# A helical minibinder on thioredoxin-dependent peroxiredoxin

The surface this minibinder covers on thioredoxin-dependent peroxiredoxin includes a pair of strands bearing valine and phenylalanine, a proline at the start of a helix, and scattered charged side chains. All structures and changes in binding described here come from computation, with no measurement to confirm them.

Target sequence: MTQLTGGDTAPAFTLADADGNRVSLADYAGRNVVVYFYPKAATPGCTTEACDFRDNLSSLDAAGYAVIGISPDSVEEIRAFADAEALTFPLLADPDAAVAKAWGVWGEKTVGDRTFDGVIRSTFVLDGDGVVQRAEYGVDADGHVARLRAELGV

Starting binder, 91 residues: GAAAHRRYQARMLQAYYEFRHDMKEQFEREQRKRERRGASPGRLARLDREFKALLDEFLAFFDRVAAAGRLSTEDPEYKRHARRMEAHVAQ

Each mutant carries edits to the binder and is compared with the working design, the best one so far.

## Q14→I/D22→L

In the binder's first helix, Q14 hydrogen-bonds to the backbone of target D117. D22 rests against target T43 and P44, hydrogen-bonds to the G45 backbone and forms a salt bridge with R121. Replacing both is predicted to weaken binding sharply, leaving no reliable pose. Hydrocarbon side chains cannot make those polar bonds, though either edit could be responsible.

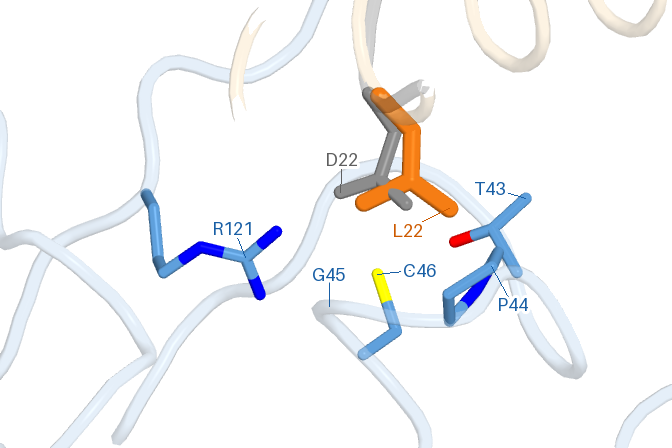
D22→L overlaid on the earlier pose near target T43, P44, G45 and R121, with the old side chain gray, the new one orange and target residues blue. Throughout, dashed lines are the polar contacts of just the one model drawn; some don't hold up in repeat predictions, and the text doesn't count them.

## R29→S

Farther along that helix, R29 pairs with target D140 and leans on D142. With serine, predicted binding is essentially unchanged. The pose shifts and S29 hydrogen-bonds to D142, perhaps offsetting the lost salt bridge. The working design retains arginine.

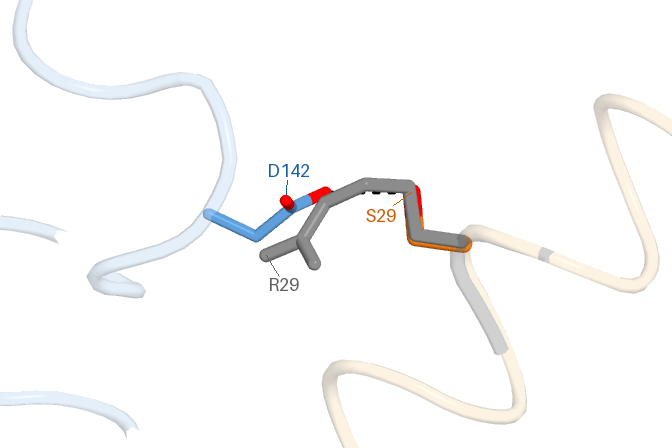
R29→S beside target D142, with the old binder overlaid on the new pose.

## Y17→L

Y17, in the first helix, lies against target F116. Leucine is predicted to be helpful and enters the working design. It touches both F116 and R114, suggesting that a smaller nonpolar side chain fits this strand surface better.

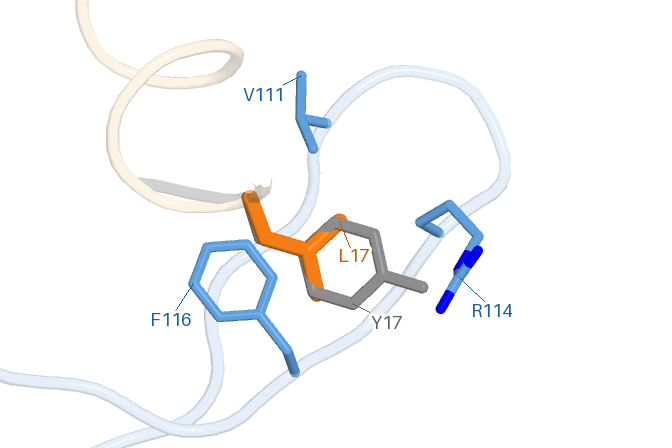
Y17→L with target V111, R114 and F116.

## L17→K

Lysine replaces the leucine that contacts target R114 and F116. Predicted binding is greatly reduced, and no dependable pose emerges. A positive charge probably suits neither the phenyl ring nor the neighboring arginine.

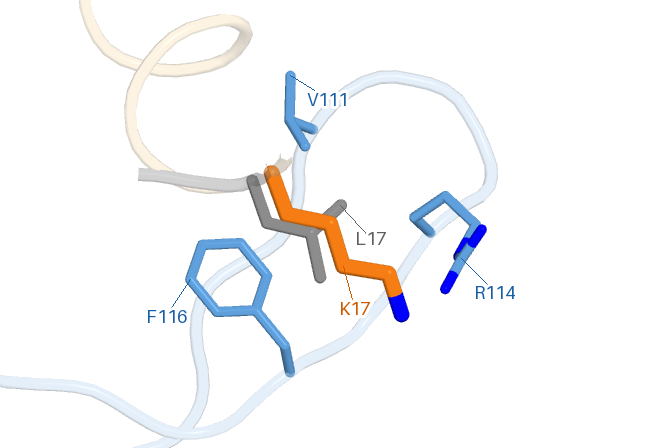
L17→K overlaid on the earlier pose near target V111, R114 and F116.

## L17→R/R20→E

This mutant changes L17, on target R114 and F116, together with R20, on target V111. The pair is predicted to be harmful. E20 keeps the V111 contact and forms a salt bridge with R114, while R17 retains leucine's contacts but brings like charges together. Repulsion would agree with the lysine result, although the two edits cannot be separated.

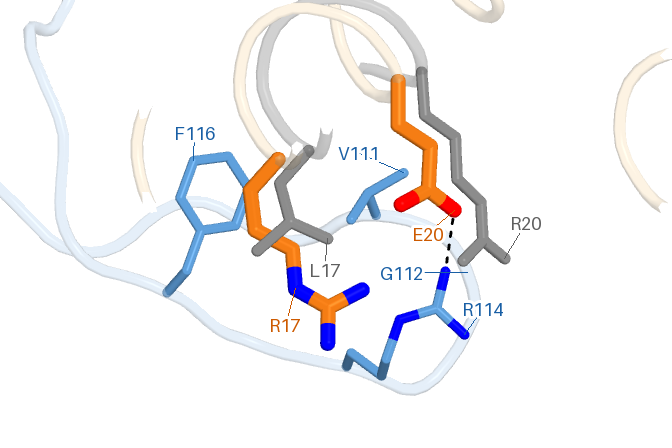
L17→R/R20→E with target V111, G112, R114 and F116.

## L17→I

Here leucine's isomer takes its place against target R114 and F116. The edit is predicted to weaken binding. In a shifted pose, I17 touches V111 and F116, and binder E18 stops packing against target K40 and F116. Branching close to the backbone may spoil the fit, so L17 stays.

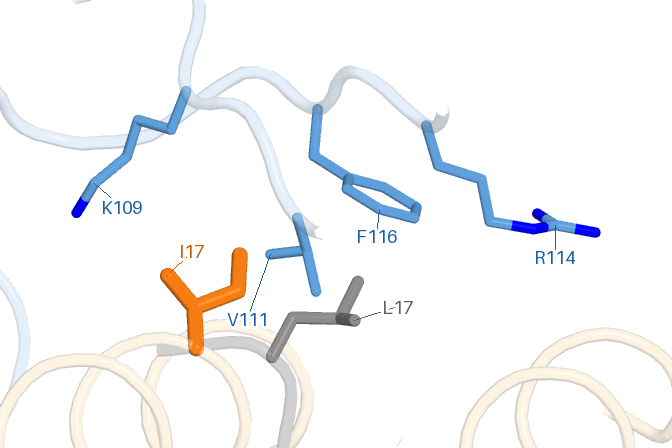
L17→I with target K109, V111, R114 and F116.

## L59→F

L59, in the binder's second helix, has no consistent contact with the target. Predicted binding is improved by phenylalanine, which is carried forward. The ring reaches target V111 and R114, while binder L55 gains contact with V111 and D63 pairs with R114. Recruiting the second helix probably outweighs lost contacts such as that of binder L17 with R114.

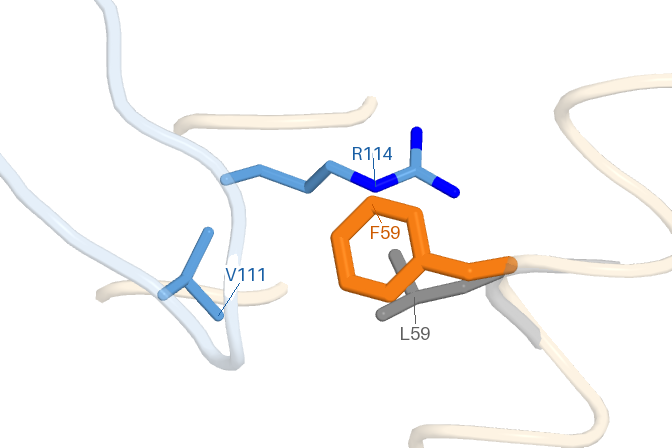
L59→F near target V111 and R114, with the old binder overlaid on the new pose.

## F59→Y

Tyrosine adds a hydroxyl to the ring lying on target V111 and R114. This is predicted to be very harmful, and the binder finds no credible pose. The hydroxyl may be crowded, or buried without a partner.

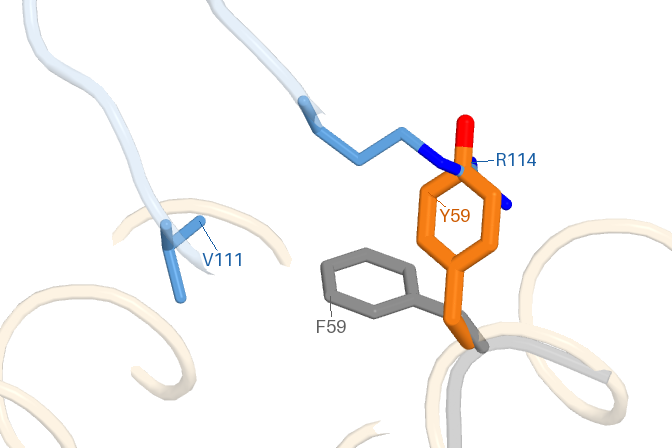
F59→Y overlaid on the earlier pose near target V111 and R114.

## E18→D

E18, in the first helix, touches target K40 and F116 and forms a salt bridge with K109. Shortening it to aspartate is predicted to weaken binding severely, with no trustworthy pose. Since the charge is preserved, reach is the likely problem, though aspartate also favors helices less.

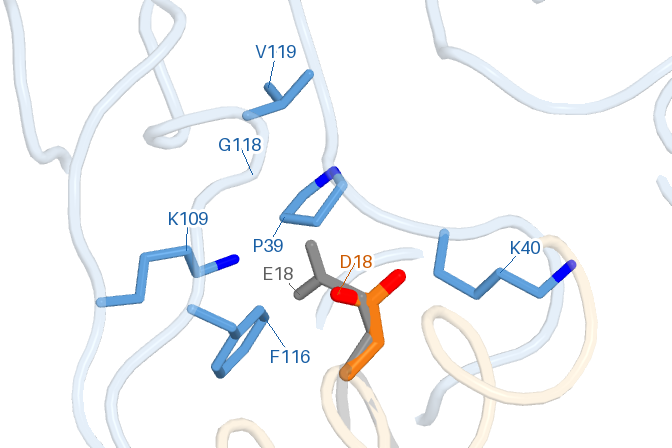
E18→D overlaid on the earlier pose near target K40, K109 and F116.

## L17→F

In the working design, L17 now contacts only target F116. With phenylalanine, predicted binding is much reduced. The ring spreads across K109, T110, V111 and F116, but the pose moves, and binder Q14 loses its bond to target D117. Its bulk seems to displace the helix, so wider contact need not mean better fit.

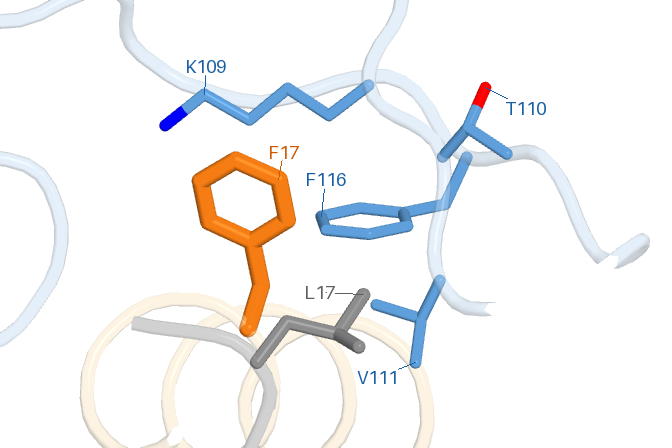
L17→F with target K109, T110, V111 and F116.

## H21→D

H21, a helical turn beyond L17, sits against target K109 and F116. Aspartate is predicted to be highly harmful and yields no convincing pose. Although it could attract the lysine, a short, charged side chain probably covers this surface poorly.

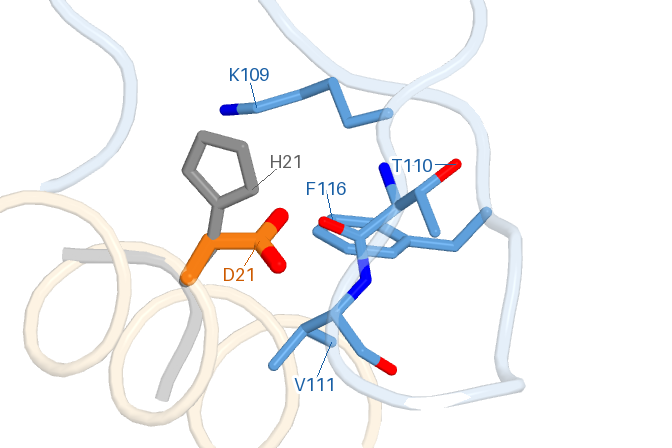
H21→D overlaid on the earlier pose near target K109, T110, V111 and F116.

## H21→F

The same histidine, on target K109 and F116, becomes phenylalanine. This edit is predicted to strengthen binding and is kept. F21 holds both contacts and adds T110. A nonpolar ring plausibly suits F116 and the hydrocarbon stem of K109.

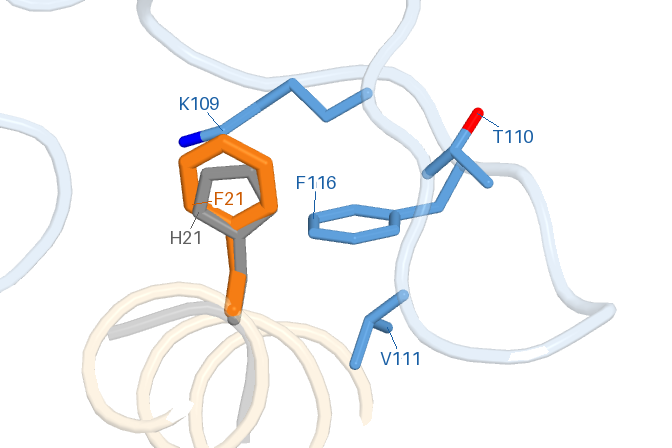
H21→F with target K109, T110, V111 and F116.

## D22→F

Binder D22 touches target T43 and P44 and bonds to the G45 backbone and R121. Predicted binding is reduced by phenylalanine. F22 lies against P44 and G45 but makes neither polar bond. As the earlier leucine mutant also suggests, nonpolar packing seems a poor substitute for this carboxylate.

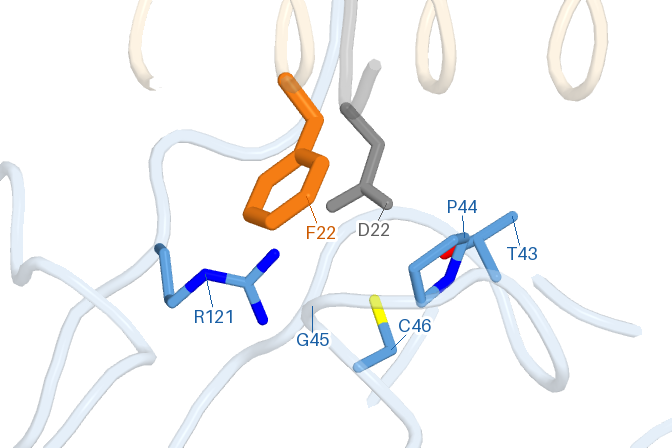
D22→F with target T43, P44, G45 and R121.

## D63→R

D63, in the second helix, forms a salt bridge with target R114. Reversing its charge is predicted to weaken binding greatly. R63 makes no lasting target contact, and binder L55 leaves target V111. Trading attraction for repulsion probably loosens this helix from the target.

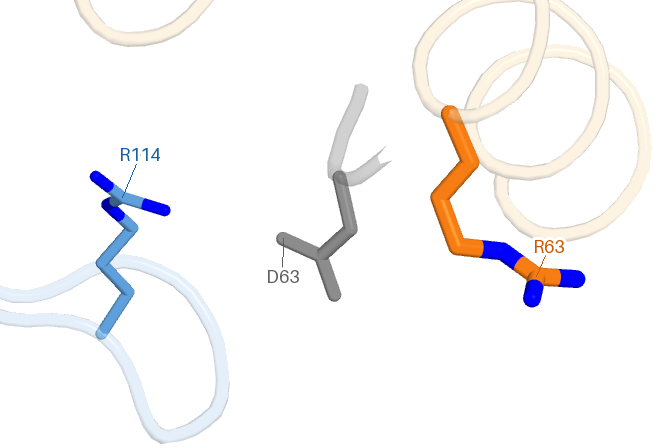
D63→R with target R114.

## K24→Q/F62→M

K24, in the first helix, rests on target V111, while F62, in the second, only grazes target R114. Together the edits are predicted to be helpful, and both join the working design. Q24 keeps the V111 contact and hydrogen-bonds to the backbone of T110 and G112, while M62 remains peripheral. The amide's bonds offer a plausible explanation, but neither edit is tested alone.

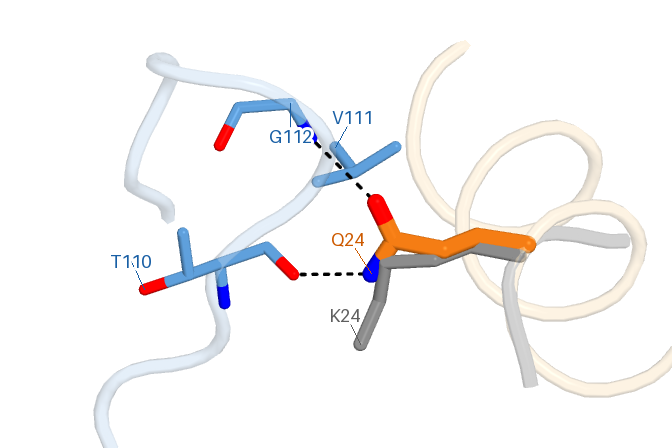
K24→Q with target T110, V111 and G112.

## Q14→N/F59→H

Binder Q14 bonds to the backbone of target D117, and F59 covers target V111 and R114. For this mutant, predicted binding is sharply reduced, and both edits are dropped. N14 preserves the hydrogen bond, whereas H59 scarcely reaches either partner. Lost packing would fit the other results at position 59, but a cost from N14 cannot be excluded.

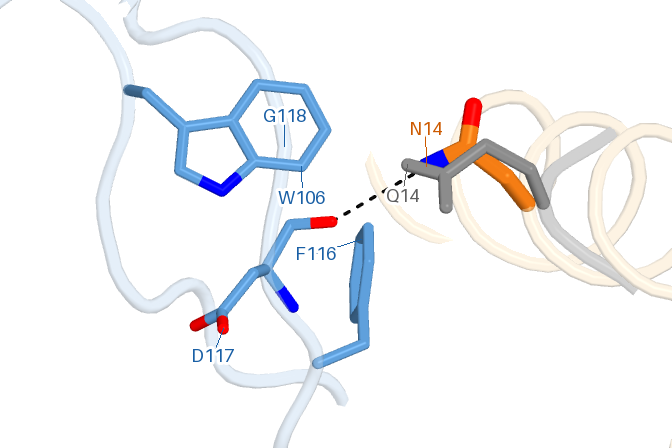
Q14→N with target W106, F116, D117 and G118.

## The resulting design

The best design combines Y17→L/H21→F/K24→Q/L59→F/F62→M. Its interface is modelled with confidence, and predicted binding is greatly improved over the start.

Final binder: GAAAHRRYQARMLQAYLEFRFDMQEQFEREQRKRERRGASPGRLARLDREFKALLDEFFAFMDRVAAAGRLSTEDPEYKRHARRMEAHVAQ

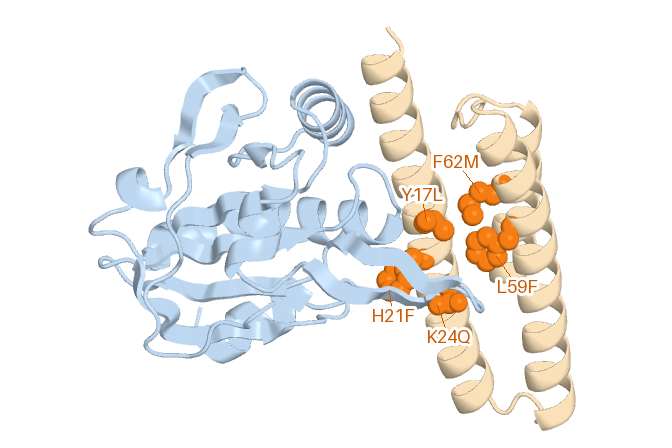
The whole final complex, with the target pale blue, the binder pale orange and side chains that differ from the start as orange spheres.

## What this target wants from a binder

The predictions favor closely fitted nonpolar side chains over the target's strands: leucine at binder position 17 against F116, and phenylalanine at 21 and 59 across K109, V111, F116 and R114. Around them, they favor acidic binder residues facing basic target residues: E18 with K109, D22 with R121 and the G45 backbone, and D63 with R114. Glutamines at binder positions 14 and 24 bond to the target's backbone, although their individual value is unresolved, and position 29 tolerates serine.

The models argue against positive charge near target R114 and against shortening binder E18 or making D22 nonpolar. They also disfavor aromatic rings or isoleucine at binder position 17, aspartate at 21 and polar rings at 59.